The target is a bacterial HTH arsR-type domain-containing protein.

Target sequence: MSETVDVFSALANPTRRELLRLLLDGPRPVQELADHFDLRRPSVSEHLRVLKDAGLVGEQREGRQRYYRLRAAPLREVSDWLTPYEQFWRGRLSAFGELLDERES

Starting minibinder: DIIMNLEELAKFLKMIFSKEQFEKFKEGHRRLMERAEKEGMSALDMILGLASLGYQFEDVIEKYLEEVGNLDYDFAVDKDAGMVMRVKPKPQ

The two are predicted to dock like this:
Amino acid sequence: MSETVDVFSALANPTRRELLRLLLDGPRPVQELADHFDLRRPSVSEHLRVLKDAGLVGEQREGRQRYYRLRAAPLREVSDWLTPYEQFWRGRLSAFGELLDERES
Amino acid sequence: DIIMNLEELAKFLKMIFSKEQFEKFKEGHRRLMERAEKEGMSALDMILGLASLGYQFEDVIEKYLEEVGNLDYDFAVDKDAGMVMRVKPKPQ
Repeated sequence: MSETVDVFSALANPTRRELLRLLLDGPRPVQELADHFDLRRPSVSEHLRVLKDAGLVGEQREGRQRYYRLRAAPLREVSDWLTPYEQFWRGRLSAFGELLDERES
Repeated sequence: DIIMNLEELAKFLKMIFSKEQFEKFKEGHRRLMERAEKEGMSALDMILGLASLGYQFEDVIEKYLEEVGNLDYDFAVDKDAGMVMRVKPKPQ
């Protein structure tokens, strides 16, 4: 469901990030995006659906083709949310190493 | 849905990973944090990097979640808990 997908989860997958990178130069049809991967087209379409549900891509139809384009607004929103607290997040993620080493108390 | 913060995630991974898998995960995290310090990575890049590290072990995580309850997962940032692993039922 669309409200269960968030921007961080959508971006966390390296394949989805590469799909977004391919869209930097403008809209592309699904087949062209699929051709860049050793994945079957249904798998690429599933990744695109996740990106669309997160608002990171828009879908448009031109004739019989489906095109996808980058939508940057959710990235700006996430970036704006994180930027004032950079050192806090760095601290949390760095401290994760200590948690991995921690003995049960 | 079940949400695990980083403390709970560390315990979870320690429970389900073999010693070799856990050591590889720890090495991955160490390398990520070294790169972040050297290159000045944004918080977003670091969060995504840690999630990507988790997905490198997806076979192990998915096997366990299948065995305990036909469950799925992703990584996210929760407004209250920070970076989390979310565990949820697989769609029908």

All structures and outcomes described here came from computation, and none was measured at the bench.

## Design 1: L9V + K14Q + R86E

With L9V + K14Q + R86E, predicted binding was far weaker, and the starting design remained the baseline. In binder helix 1, Leu9 had rested against target Phe96 and Lys14 had hydrogen-bonded to the backbone of target Glu102, while Arg86 in strand 3 only grazed target Ser9. The variant could not be placed reliably, and no single replacement could be blamed.

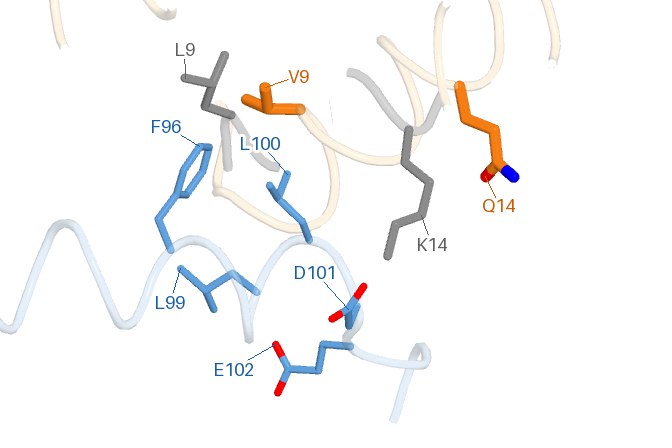
K14Q and L9V laid onto the baseline pose near target Phe96 and Glu102, with old side chains gray, new ones orange and target residues blue. Only one of the repeated predictions is pictured each time, with dashes for its possible hydrogen bonds; the description keeps to bonds found in a majority of the models.

## Design 2: M33E

M33E left computed binding about level and was not kept. Like the methionine, this helix 2 glutamate lay against target Leu93 and Ser94, and it added a hydrogen bond to Ser94. Hydrogen bonds to target Glu86 and Ser9 disappeared elsewhere, perhaps offsetting the gain.

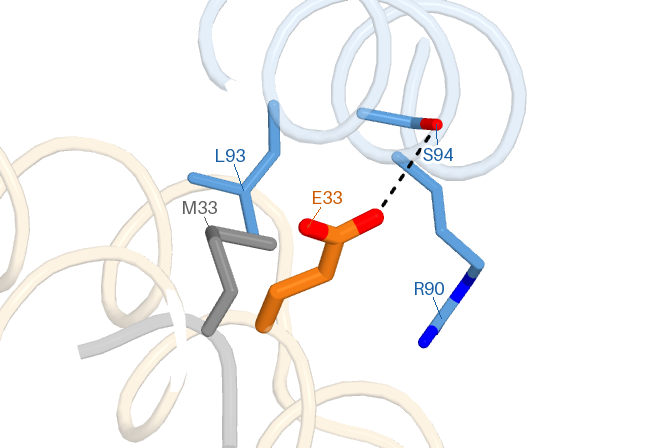
M33E beside target Arg90, Leu93 and Ser94.

## Design 3: I47M

I47M strengthened predicted binding and became the baseline. In binder helix 3, Ile47 had touched target Leu82 and Trp89; methionine kept both and also reached Phe8 and Leu93. A longer, unbranched side chain probably filled this hydrophobic patch better.

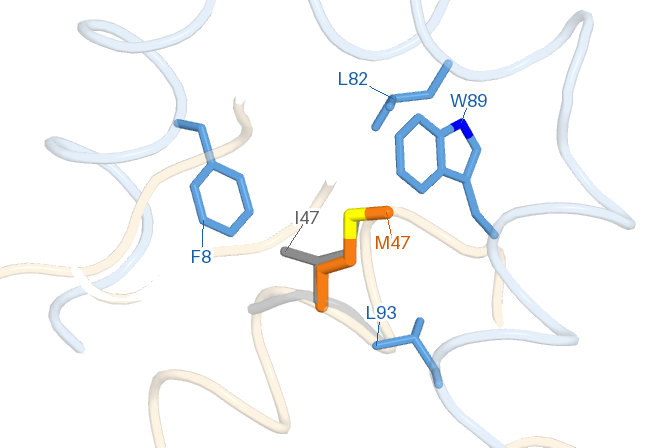
I47M among target Phe8, Leu82, Trp89 and Leu93.

## Design 4: M33L + L48R + K79T

Computed binding went down sharply with M33L + L48R + K79T, and no dependable pose emerged. Binder Met33 had contacted target Ser94, and loop residue Lys79 had brushed target Trp81. Leu48 in helix 3 had nestled against target Phe8, Leu11 and Arg17. Putting a positive charge beside nonpolar residues and another arginine was a plausible cause, though it was not tested alone.

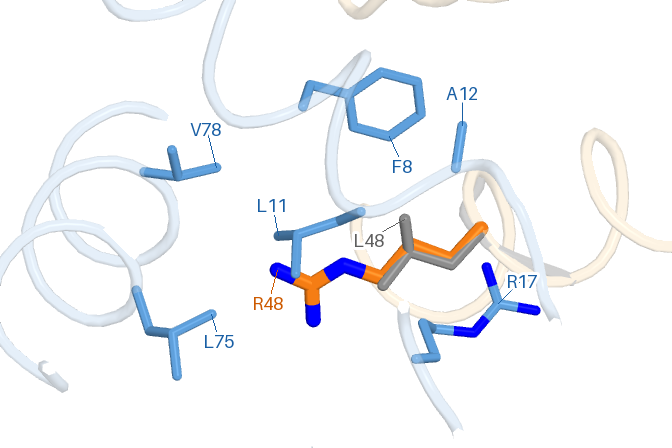
L48R overlaid on the baseline pose near target Phe8, Leu11 and Arg17.

## Design 5: L48Y

L48Y also gave much weaker predicted binding. The complex was too uncertain to reveal new contacts, but the space leucine had occupied by target Phe8, Leu11 and Arg17 may not accept a larger, more polar side chain, whether tyrosine or arginine.

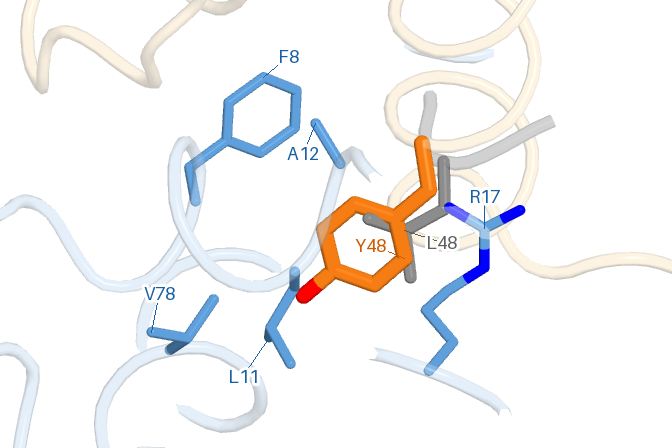
L48Y with target Phe8, Leu11, Ala12 and Arg17.

## Design 6: S52I

After S52I, computed binding went down steeply. Ser52 in binder helix 3 had hydrogen-bonded to target Arg17. Isoleucine offers branched hydrocarbon in place of that hydroxyl, which may explain why the binder found no convincing position.

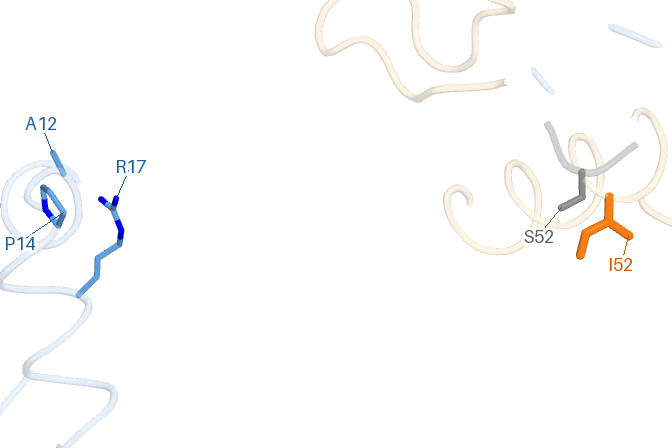
S52I near target Ala12, Pro14 and Arg17.

## Design 7: D80F

Predicted binding was far weaker with D80F. Binder Asp80 sat in a loop, only skimming target Arg92, and the variant had no trustworthy pose. So slight a contact did not explain the loss.

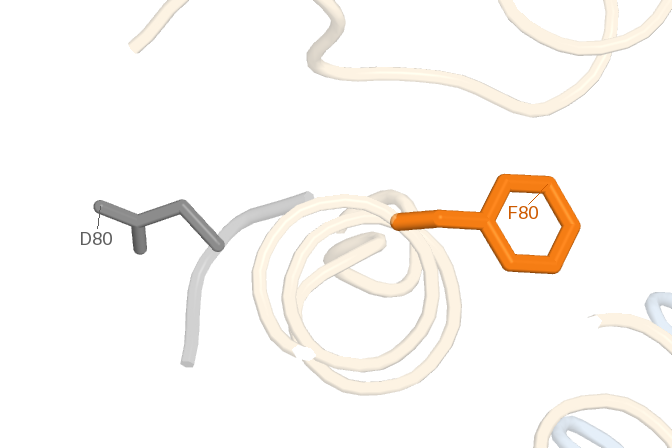
D80F laid onto the baseline pose, with no target residue close enough to draw.

## Design 8: L6F + A43Q + R86S

L6F + A43Q + R86S sent computed binding far down and left the complex unresolved. Binder Leu6 in helix 1 had leaned on target Phe96, and binder Arg86 had hydrogen-bonded to target Ser9. Ala43 in helix 3 had touched target Trp89 while its backbone bonded to target Glu86. Glutamine may have crowded that close approach, but the effects could not be separated.

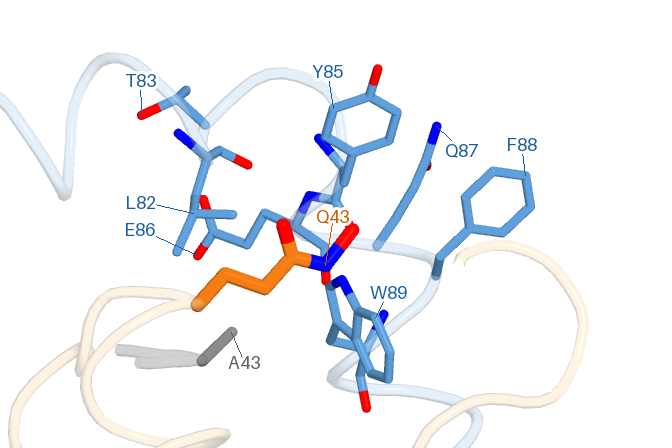
A43Q near target Leu82, Glu86 and Trp89.

## Design 9: S42Y + L50I + V77S

With S42Y + L50I + V77S, predicted binding became much weaker. Binder loop residue Ser42 had lain at the fringe of target Glu86 and Arg90, Leu50 in helix 3 had met target Phe96, and Val77 in strand 2 had contacted target Phe8 and Trp81. Serine would cover those rings poorly, although with several replacements and no reliable pose, this remained a guess.

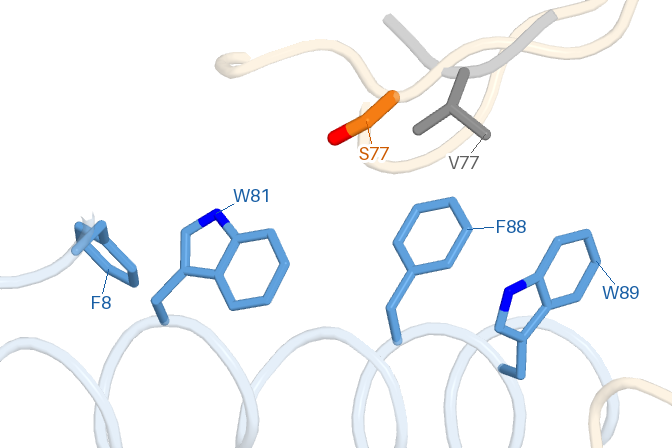
V77S beside target Phe8, Trp81, Phe88 and Trp89.

## Design 10: R86S

R86S alone weakened predicted binding. The binder arginine's hydrogen bond to target Ser9 was lost, and serine, presumably too short, made no lasting contact. The decline was smaller than in design 8, suggesting that L6F, A43Q or both had added to the damage there.

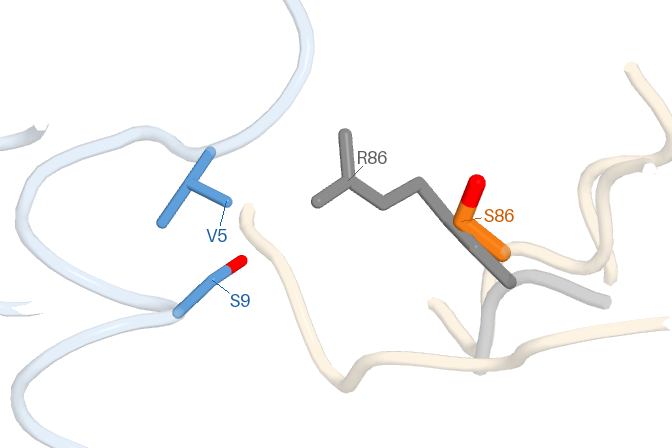
R86S with target Val5 and Ser9.

## Design 11: F25I

Computed binding went down heavily with F25I. Phe25 in binder helix 2 had pressed against target Phe96 and Leu100. The variant could not be positioned with confidence; the smaller, branched isoleucine probably lacked the ring's reach and flat surface.

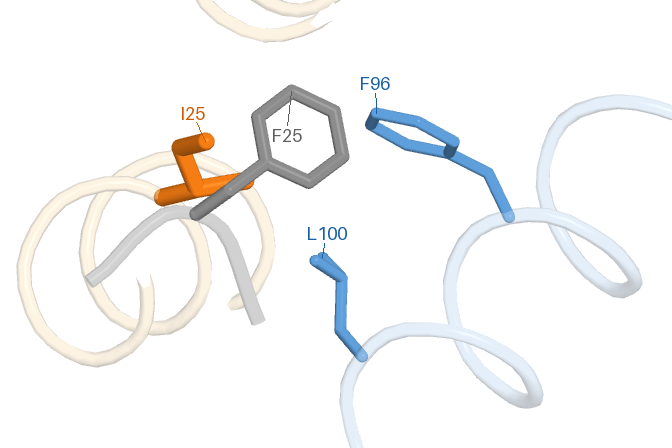
F25I beside target Phe96 and Leu100.

## Design 12: M33E + S52D + G82D

M33E + S52D + G82D made predicted binding far stronger, and all three joined I47M in the baseline. Binder Asp52 turned the serine's hydrogen bond with target Arg17 into a salt bridge. In strand 3, where Gly82 had scarcely reached target Trp89 and Arg92, aspartate formed a salt bridge with Arg92. Binder Glu33 lay against target Leu93 rather than Ser94.

Elsewhere, the backbone of binder Ala36 gained a hydrogen bond to target Arg90, while binder Ala43 lost its bond to target Glu86 and Met47 parted from target Leu93. Since M33E alone had made little difference earlier, pairing the aspartates with target arginines was the likeliest explanation, though neither was tested separately.

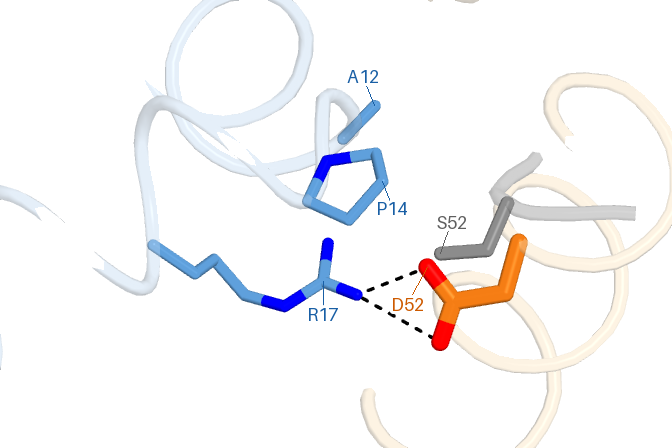
S52D near target Ala12, Pro14 and Arg17.

## Design 13: M47F

Computed binding went up with M47F, which was carried forward. The binder's new ring kept target Phe8 and Trp89 and exchanged Leu82 for Ala12. Contacts with target Ser9 also shifted, from the backbone of binder Phe75 to binder Asp74 and Ala76. A rigid aromatic side chain seemed to suit the target's aromatic patch better than flexible methionine.

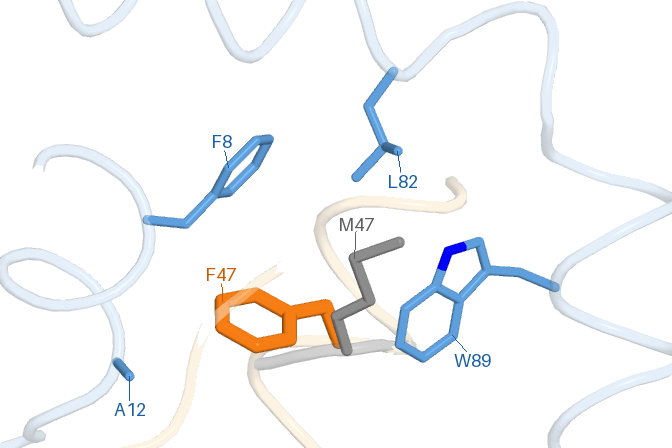
M47F among target Phe8, Ala12, Leu82 and Trp89.

## Design 14: K14D

Predicted binding was essentially unchanged by K14D, so the baseline stood. Binder Lys14 had touched target Leu100 and hydrogen-bonded to the backbone of Leu99 and Glu102. Aspartate instead formed a salt bridge with target Arg103, apparently an even trade.

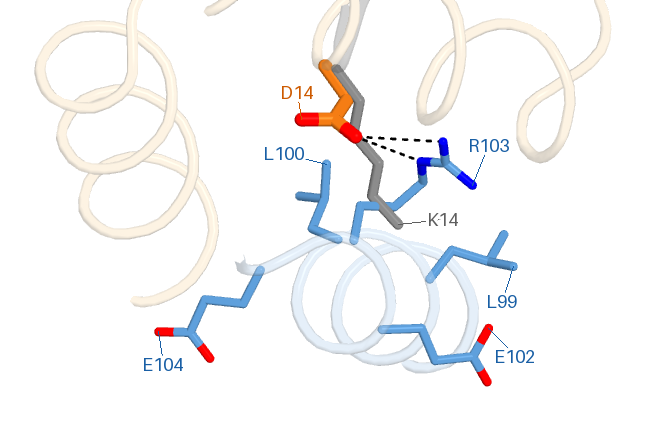
K14D with target Leu99, Leu100, Glu102 and Arg103.

## Design 15: V77F

V77F made predicted binding far weaker. Binder Val77 had contacted target Phe8 and Leu82, and phenylalanine added Trp81 and Trp89. However, binder Leu44 and Met46 lost touch with target Ser79 and Glu86, respectively, and binder Arg86 lost its salt bridge to target Asp6. The ring may have gained local contacts by wedging neighbouring surfaces apart.

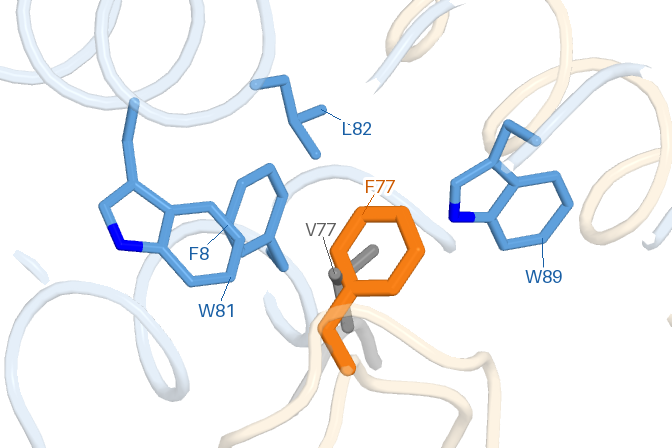
V77F among target Phe8, Trp81, Leu82 and Trp89.

## Design 16: D52I

With D52I, computed binding went down sharply. The replacement removed the carboxylate paired with target Arg17, and no credible pose remained. As in design 6, the inference was that this arginine needs a polar partner.

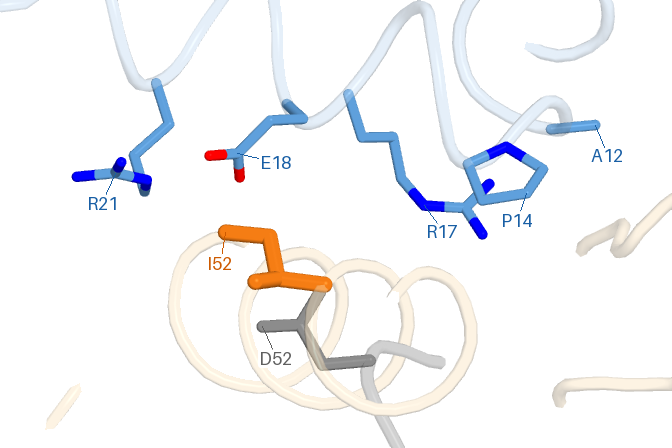
D52I near target Pro14, Arg17 and Arg21.

## Design 17: F47I + D52G + F75L

F47I + D52G + F75L gave much weaker predicted binding and was not kept. Binder Ile47 retained target Phe8 and Trp89 but swapped Ala12 for Leu82, and binder Gly52 lost the salt bridge to target Arg17. Position 75 in strand 2 made only glancing contacts with either side chain. The changes at 47 and 52 fitted the earlier trends, but their shares were unknown.

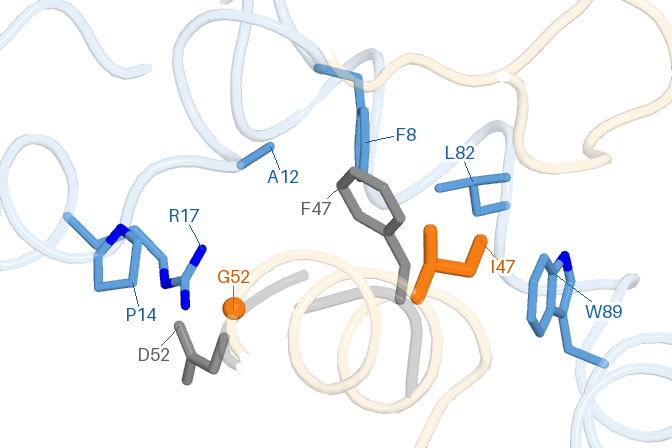
F47I and D52G with target Phe8, Ala12, Arg17, Leu82 and Trp89.

## What the predictions favor

Design 13 was the best overall. It differed from the start by M33E + I47F + S52D + G82D, and its predicted binding was far stronger, with a confidently modelled interface.

Final sequence: DIIMNLEELAKFLKMIFSKEQFEKFKEGHRRLEERAEKEGMSALDMFLGLADLGYQFEDVIEKYLEEVGNLDYDFAVDKDADMVMRVKPKPQ

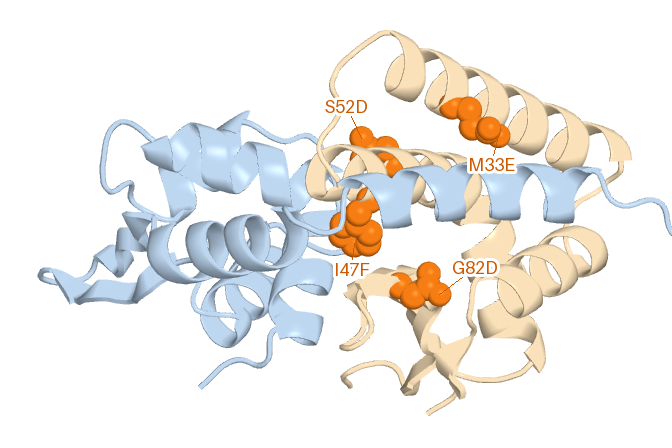
The whole final complex, with the target pale blue, the binder pale orange and side chains that differ from the start as orange spheres.

The predictions favor a closely fitted hydrophobic interface bordered by complementary charges. Binder position 47 prefers a large nonpolar side chain against target Phe8 and Trp89, with phenylalanine the best of those tried. Binder Phe25 is worth keeping against target Phe96 and Leu100, a patch shared with binder Leu6, Leu9 and Leu50. Aspartates at binder positions 52 and 82 are favored together, facing target Arg17 and Arg92, and binder position 86 prefers arginine to serine near target Asp6 and Ser9. Binder positions 14 and 33 appear more forgiving, since each accepted an acidic residue.

The predictions argue against isoleucine at binder position 52, bulky polar residues in place of Leu48, and an aromatic ring in place of Val77, where added local contact came with losses elsewhere in the interface.